Swapping side chains on a minibinder against Flavobacterium TonB

The starting design is a 65-residue minibinder that meets Flavobacterium TonB with its first two helices. Everything here, structures and outcomes alike, is a computational prediction of binding and does not come from an assay.

Target sequence: MIKKMLFVLALILKANISWSQEITVTKEEVIKEEIVPFPVLEDVPVFPGCEEEARNKKLTCFQEKLSEHISKNFNYPKEARKKKIQGRVSVIFVINAEGKIEIISTKVPEGCELLETEAIRIISLLPKMEPGKFRGETVSTKYLQPIIFNLK

Starting binder: DAERIAFLDWALYQDGAHRFLQLAMRIRPAGDVTPAERREYRRLLRRYFRDFREGKGPIPADMKQ

Structure prediction before any mutation:
Amino acid sequence: MIKKMLFVLALILKANISWSQEITVTKEEVIKEEIVPFPVLEDVPVFPGCEEEARNKKLTCFQEKLSEHISKNFNYPKEARKKKIQGRVSVIFVINAEGKIEIISTKVPEGCELLETEAIRIISLLPKMEPGKFRGETVSTKYLQPIIFNLK
Amino acid sequence: DAERIAFLDWALYQDGAHRFLQLAMRIRPAGDVTPAERREYRRLLRRYFRDFREGKGPIPADMKQ
């Protein structure tokens, strides 16, 4: 009698805990797999070199480090320069929950296709970062970065 | 919350939205924007949110109904 009741109760508790944990994990995984844009974040991803910045300065630091990265790695494609192709290529990338960079979209003006490969290359060289947080939870985040190709 | 996230995600794909998104990032943490920038943000917000509600512009696949 007691062993049977304890066994049944343990199965019910295990099932309820497992179900609740799976629902919670599923919701958290769905939330974490939902990629949120930067303006909703409470904590932006931390670019390497911004770790000691005050919380309210980390966004500015992120943008400055990103700008420095783009400038440092920028190579005007030779064929595009020869053809005098200029433009603004926008790259949408994700900083995932592990802090890794994933490019998910580009916006390339008509006639600027030669610039796209360089814009992608520059962003793909970004270092791993600390991921962002929304409501105290680690989340994947989206960022839109224009890369400007001017010949003067 | 969910509508705001969906709206801002939609905005990532819209032409010329970079300026709007930059302002949105600076205003949200009670950031350092001038009165002129705050007026610009409100103007852009009204235009983009209206377009969003009317289903205009490129729509990411995960936002289709």

I label target residues with "TonB", and all others are the binder's. In helix 1, Arg4, Ile5 and Leu8 lie along TonB Pro37, Pro39 and Val40. Asp9 forms a salt bridge with TonB Lys142, while Leu12 and Tyr13 reach TonB Leu144 and Ile92 respectively. In helix 2, Gln22 hydrogen-bonds to TonB Gln63 and Tyr143, and Met25 sits against TonB Phe38, Pro39, Leu59 and Tyr143. Each variant is made from the baseline, meaning the best design so far, and compared with it.

1. Asp1→Leu/Ile5→Gln/Leu8→Met. Asp1 has no steady partner, Ile5 touches TonB Val40 and Phe134, and Leu8 touches TonB Pro37 and Pro39. Given these swaps, the variant is expected to fall far short of the baseline. It has no reliable pose, so explanations are tentative, but polar glutamine seems ill suited to that greasy patch.

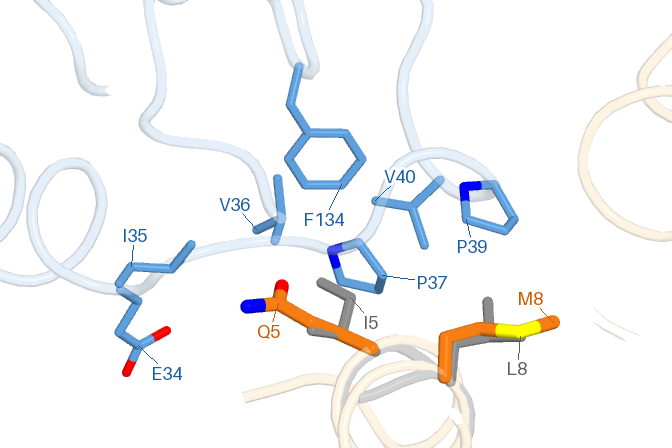
Ile5→Gln/Leu8→Met overlaid on the earlier pose near TonB Pro37, Pro39, Val40 and Phe134, with old side chains gray, new ones orange and target residues blue. The close-ups each come from a single predicted structure, whose polar contacts are dashed; the text goes by what most predictions agree on, which may be fewer bonds.

2. Ile5→Leu/His18→Asn/Leu21→Val. Besides Ile5's contacts, His18 rests on TonB Pro146 and Leu21 grazes TonB Pro39 and Leu144. This set is predicted to underperform the baseline. Again no trustworthy pose emerges. Shortening two side chains may loosen the fit.

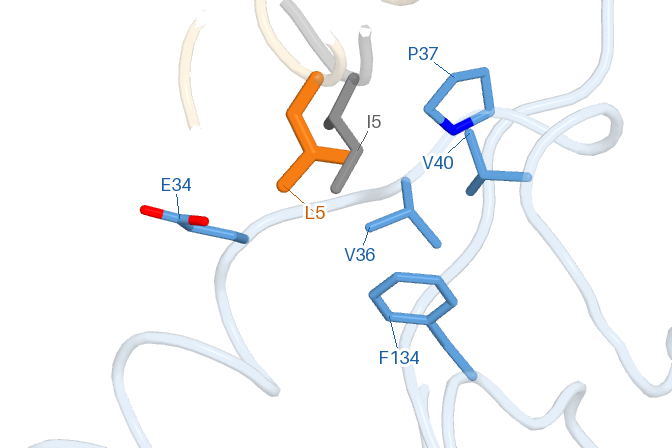
Ile5→Leu overlaid on the earlier pose near TonB Val40 and Phe134.

3. Leu12→Met/Pro29→Tyr/Met63→Arg. Leu12 touches TonB Lys142 and Leu144, while the other two have no lasting contact. If these swaps are made, binding is likely to be better, so this becomes the baseline. Met12 adds TonB Ile92 and Tyr143. Tyr29 hydrogen-bonds to the backbone of TonB Phe38 and Leu41 and lies against TonB Val44 and Leu59. Arg63 stays free. Arg28 also engages the target backbone, while Arg4 loses its hydrogen bond. The longer reach at 12 and 29 probably helps, though the shares cannot be separated.

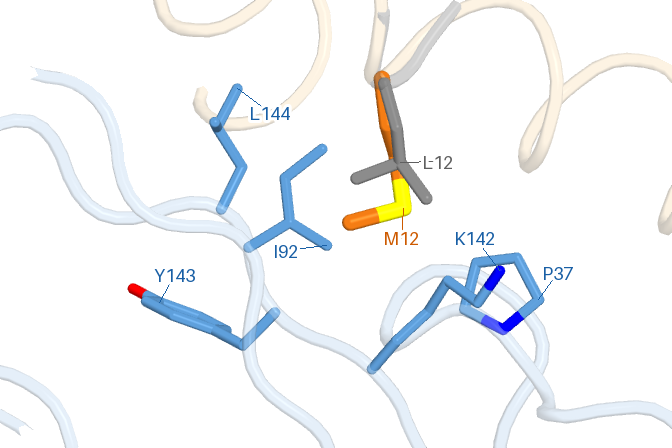
Leu12→Met among TonB Ile92, Lys142, Tyr143 and Leu144.

4. Ile5→Val/Tyr13→Leu/Arg28→Leu. Ile5 touches TonB Phe134, Tyr13 touches TonB Ile92, and Arg28 hydrogen-bonds to the backbone of TonB Pro39, Val40 and Leu41. With these swaps, the modelled grip is much weaker. Val5 moves to TonB Val40, Leu13 makes only glancing contact, and Leu28 keeps just TonB Pro39. Leucine's side chain cannot donate hydrogen bonds, a likely cost at 28.

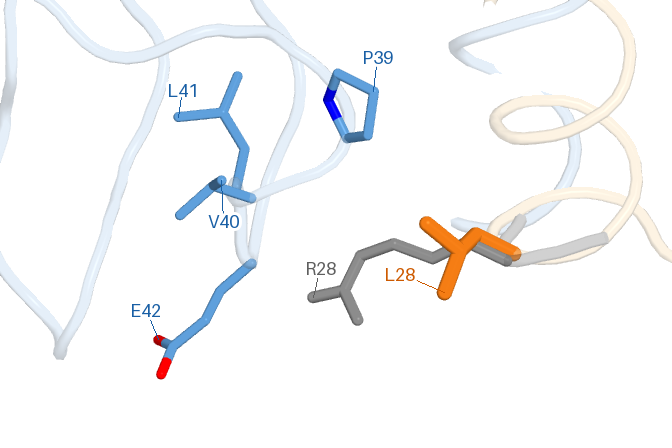
Arg28→Leu beside TonB Pro39, Val40 and Leu41.

5. Asp9→Gln/Gln14→Trp/Tyr29→Leu. Asp9 pairs with TonB Lys142, Gln14 brushes TonB Lys107, and Tyr29 binds the target backbone. The variant is expected to trail the baseline badly, and no dependable pose is found. Losing both a charge pair and the tyrosine's ring and hydroxyl could explain it.

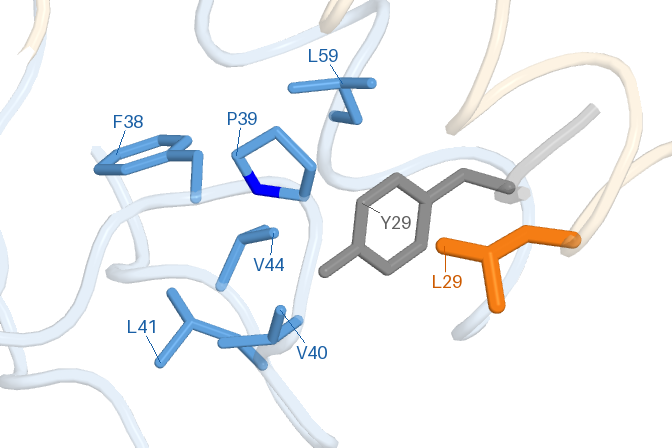
Tyr29→Leu overlaid on the earlier pose near TonB Phe38, Leu41, Val44 and Leu59.

6. Asp9→Gly/Gln22→Asn/Met25→Gln. These residues supply the salt bridge to TonB Lys142, the hydrogen bond to TonB Gln63, and the packing around TonB Phe38. Predicted standing: below the baseline. Gly9 loses the bridge, the shorter Asn22 hardly reaches its partner, and Gln25 gives up TonB Leu59 and Tyr143. Any of these losses could contribute.

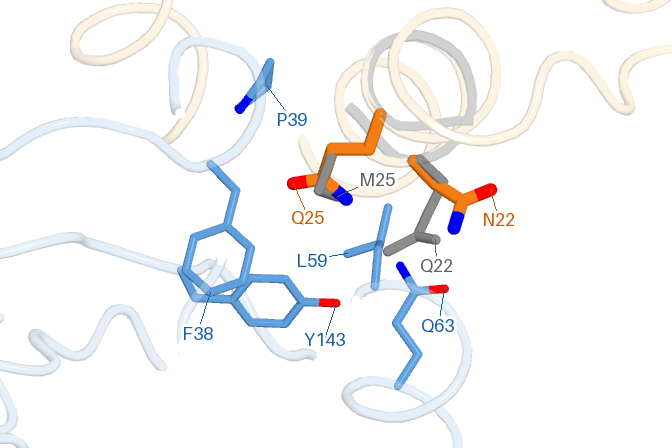
Met25→Gln/Gln22→Asn near TonB Phe38, Leu59, Gln63 and Tyr143.

7. His18→Trp/Ala24→Leu. His18 now hydrogen-bonds to TonB Arg88 and touches TonB Leu144 and Pro146, while Ala24 sits on TonB Pro39. Binding is likely to improve, and both swaps carry forward. Trp18 packs against the same residues without the hydrogen bond, and Leu24 stays on the proline. Elsewhere, Asp1 pairs with TonB Arg135 and Met12 reaches TonB Pro37, though Leu8 and Arg28 lose packing on TonB Pro39. Larger nonpolar side chains may fill the interface better.

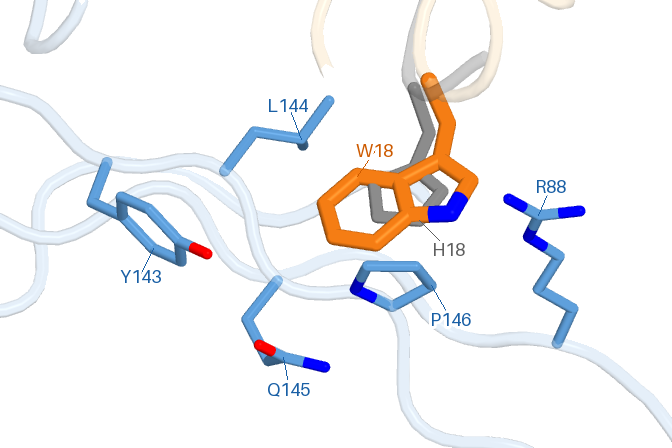
His18→Trp beside TonB Arg88, Leu144 and Pro146.

8. Tyr13→Gln/Met25→Ile. Tyr13 touches TonB Ile92 and hydrogen-bonds to TonB Lys142, while Met25 spans TonB Phe38, Pro39, Leu59 and Tyr143. With this pair, the predicted grip is far worse. Gln13 trades its contacts for a backbone hydrogen bond with TonB Lys107, Ile25 loses TonB Tyr143, and Arg28 drops a hydrogen bond. Branched isoleucine may lack the reach needed at 25.

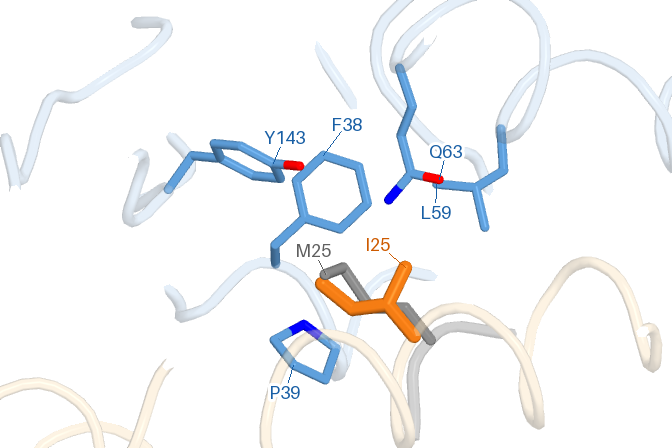
Met25→Ile near TonB Phe38, Pro39, Leu59 and Tyr143.

9. Tyr13→Gln/Gln14→Asn. Tyr13 again starts on TonB Ile92 and Lys142, with Gln14 just reaching TonB Lys107. The variant is expected to roughly equal the baseline, which stays. Both new residues make only light contact, but Asp15 picks up TonB Arg88, Ser90 and Lys107, perhaps compensating. Since Gln13 is tolerated here, Ile25 looks like the main problem in variant 8.

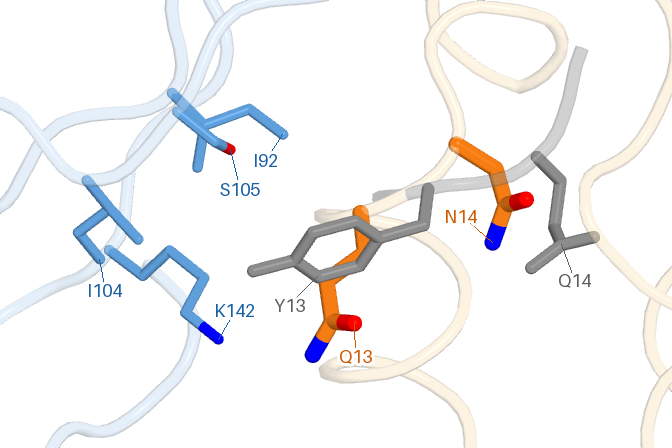
Tyr13→Gln/Gln14→Asn near TonB Ile92 and Lys142.

10. Asp1→Pro/Leu8→Gln/Met12→Leu. Asp1 pairs with TonB Arg135, Leu8 touches TonB Pro37, and Met12 contacts TonB Pro37, Ile92 and Lys142 through Leu144. This set is predicted to underperform by a wide margin. The salt bridge goes, Gln8 stays on the proline, and Leu12 keeps only TonB Pro37 and Lys142. Methionine's long, flexible chain seems to fit here better.

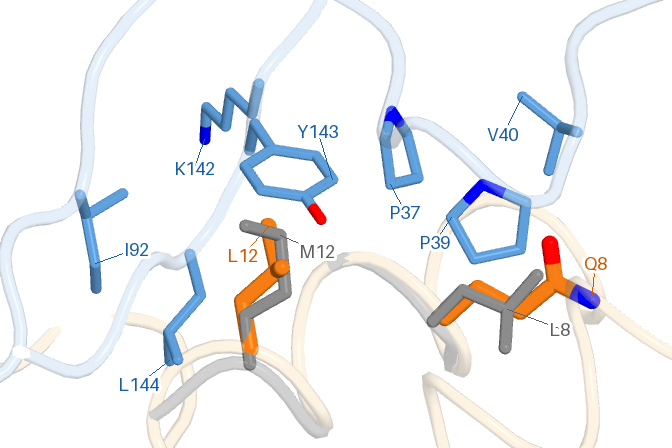
Met12→Leu/Leu8→Gln near TonB Pro37, Ile92, Lys142 and Leu144.

11. Tyr13→Lys/Asp15→Trp/Leu21→Phe. Tyr13 holds TonB Ile92 and Lys142, Asp15 skims TonB Lys107, and Leu21 skims TonB Pro39 and Leu144. If these go in, binding is likely to be much poorer. Trp15 finds TonB Pro109 and Phe21 settles on TonB Pro39, but Lys13 loses the tyrosine's contacts and other parts of helix 1 loosen. Adding positive charge and removing an acid near target lysines is plausibly unfavorable.

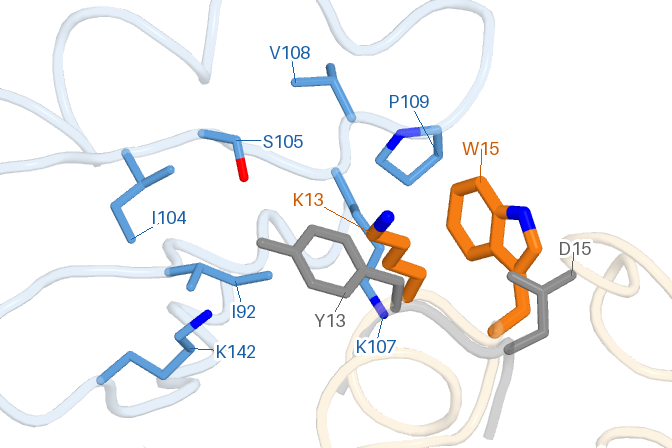
Tyr13→Lys/Asp15→Trp near TonB Ile92, Lys107, Pro109 and Lys142.

12. Asp9→Trp/Asp15→Glu. Asp9 bridges to TonB Lys142, and Asp15 lightly touches TonB Lys107. With these swaps, the modelled grip is far weaker. Trp9 spreads over TonB Ile35 through Pro37 and Lys142, and Glu15 lies against TonB Lys107. However, the pose shifts, and Asp1 and Ile5 lose their partners. The extra bulk apparently cannot replace the charge pair.

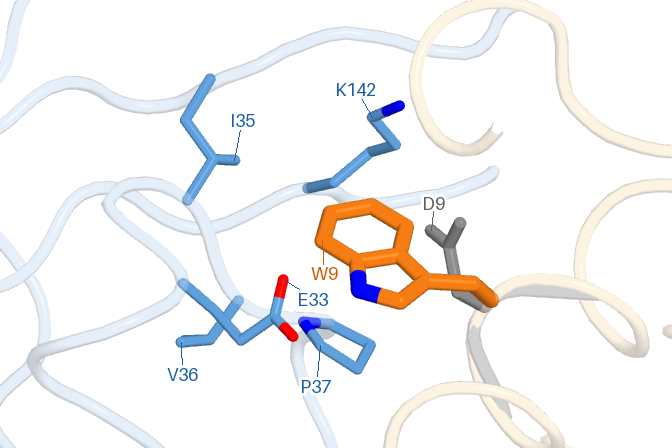
Asp9→Trp near TonB Ile35, Pro37 and Lys142, with the old binder overlaid on the new pose.

13. Met12→Gln/Gln22→Glu/Gln65→His. Met12 sits among TonB Pro37, Ile92 and Leu144, Gln22 hydrogen-bonds to TonB Gln63, and Gln65 is free. The variant is expected to fall well short of the baseline. Gln12 touches only TonB Pro39, Glu22 and His65 make no steady contact, and Trp18 leaves TonB Leu144 and Pro146. A polar amide probably suits Met12's largely nonpolar site poorly.

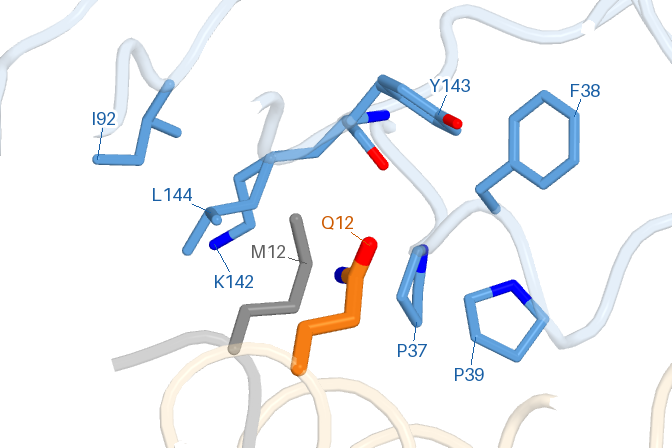
Met12→Gln near TonB Pro37, Pro39, Ile92 and Leu144.

14. Arg4→Phe/Tyr13→Phe/Asp15→Ser. Arg4 now has no steady partner, Tyr13 engages TonB Ile92 and Lys142, and Asp15 lies near TonB Lys107. Predicted standing: far below the baseline. Phe13 keeps TonB Ile92 without the hydrogen bond, Phe4 and Ser15 hold nothing, and Asp1's bridge disappears. Variant 9 manages without that hydrogen bond, so losing Asp15 may matter, but the contacts do not fully explain the drop.

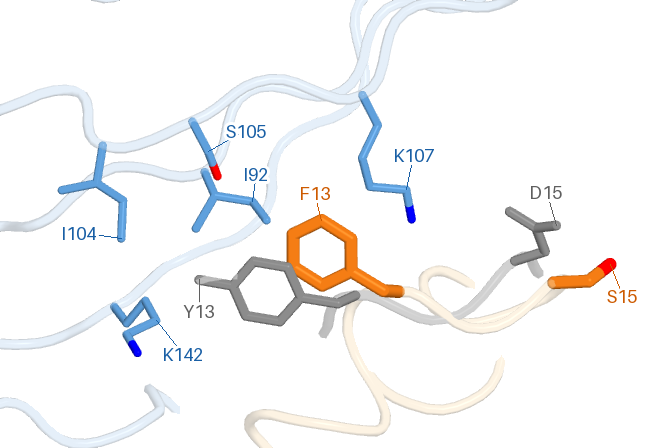
Tyr13→Phe/Asp15→Ser near TonB Ile92, Lys107 and Lys142.

15. Arg4→Lys/Met12→Arg/Tyr13→Arg. Arg4 is free, while Met12 and Tyr13 both touch TonB Ile92 and Lys142. Binding is likely to be far poorer, and the binder finds no convincing pose. Two arginines beside a target lysine and a nonpolar patch would plausibly bring both repulsion and poor packing.

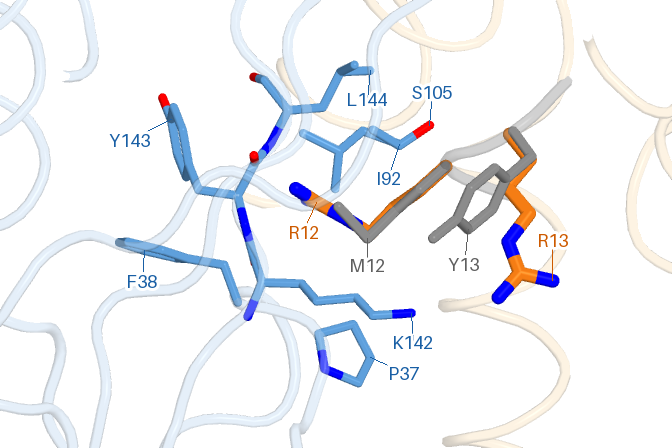
Met12→Arg/Tyr13→Arg overlaid on the earlier pose near TonB Ile92, Lys142 and Leu144.

16. Trp18→His/Arg28→Lys/Ala61→Pro. Trp18 touches TonB Arg88, Leu144 and Pro146, Arg28 binds the backbone of TonB Pro39 through Leu41, and Ala61 is free. With these swaps, the predicted grip is better, giving a new baseline. His18 keeps only TonB Pro146, Lys28 preserves the hydrogen bonds, and Pro61 makes no contact. The contacts do not explain the gain, although proline might stiffen its loop. Tryptophan at 18 appears dispensable.

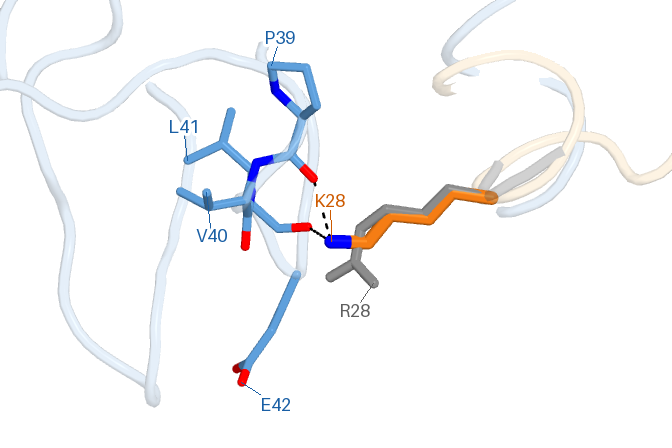
Arg28→Lys beside TonB Pro39, Val40 and Leu41.

17. Lys28→His/Tyr29→Phe. Both old residues hydrogen-bond to the backbone between TonB Phe38 and Leu41. The variant is expected to fall short of the baseline. His28 bonds only to TonB Leu41, and Phe29 keeps all the packing but none of the hydrogen bonds. That points to the polar tips of these side chains, without separating their roles.

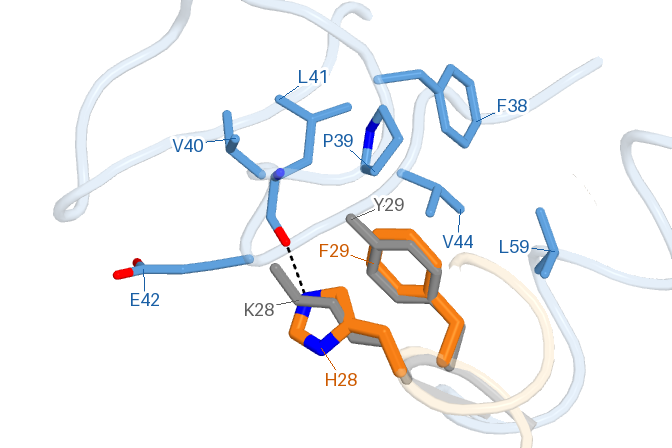
Tyr29→Phe/Lys28→His along TonB Phe38 through Leu41, with TonB Val44 and Leu59.

18. Arg26→Gln/Lys28→Glu/Asp62→Asn. Arg26 grazes TonB Leu59, Lys28 binds the target backbone, and Asp62 pairs with TonB Lys142. This set is predicted to underperform heavily. Gln26 and Asn62 lose contact, Glu28 scarcely meets TonB Pro39, and Gln22, Met25 and Tyr29 each lose an interaction. A carboxylate cannot donate to backbone carbonyls, which probably compounds the lost salt bridge.

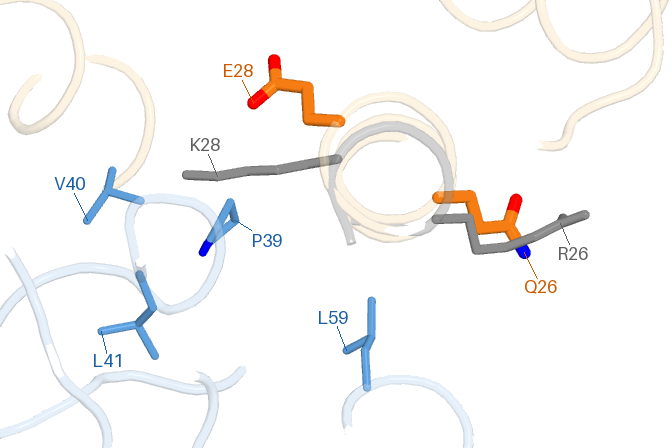
Lys28→Glu/Arg26→Gln near TonB Pro39, Val40, Leu41 and Leu59.

The best design overall is variant 16, which has a confidently modelled interface and is predicted to bind far better than the start. It carries Leu12→Met/Ala24→Leu/Arg28→Lys/Pro29→Tyr/Ala61→Pro/Met63→Arg, with His18 restored.

Final binder: DAERIAFLDWAMYQDGAHRFLQLLMRIKYAGDVTPAERREYRRLLRRYFRDFREGKGPIPPDRKQ

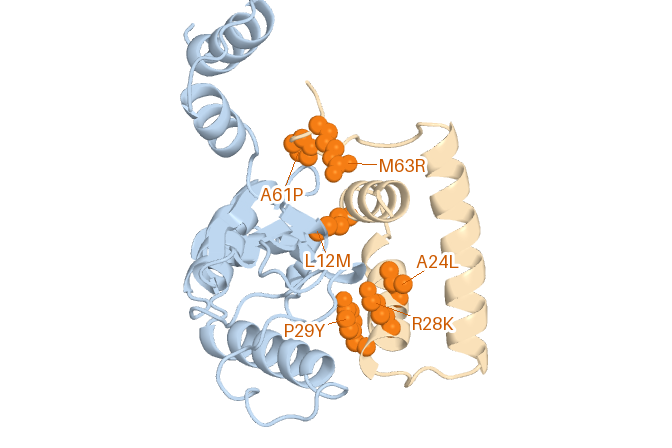
The final complex, with TonB pale blue, the binder pale orange and side chains that differ from the start as orange spheres.

So what does this target want? Most swaps come in groups, so these preferences are inferences. The predictions favor hydrogen-bond donors facing the backbone of TonB Phe38 through Leu41: lysine or arginine at 28, and tyrosine at 29, whose ring also covers TonB Val44 and Leu59. They favor flexible, nonpolar methionines at 12 and 25, both reaching TonB Tyr143. Around these, Ile5, Leu8 and Leu24 cover TonB Phe134, Pro37 and Pro39 respectively, Gln22 bonds to TonB Gln63, and Tyr13 and His18 are useful contacts that seem more replaceable.

The predictions also favor acids facing the target's basic residues: Asp9 and Asp62 for TonB Lys142, Asp15 for TonB Lys107, and Asp1 for TonB Arg135. They argue against positive charge at 12 or 13, polar or branched replacements for the methionines, an acid or a purely nonpolar side chain at 28, and trading Asp9's charge for bulk.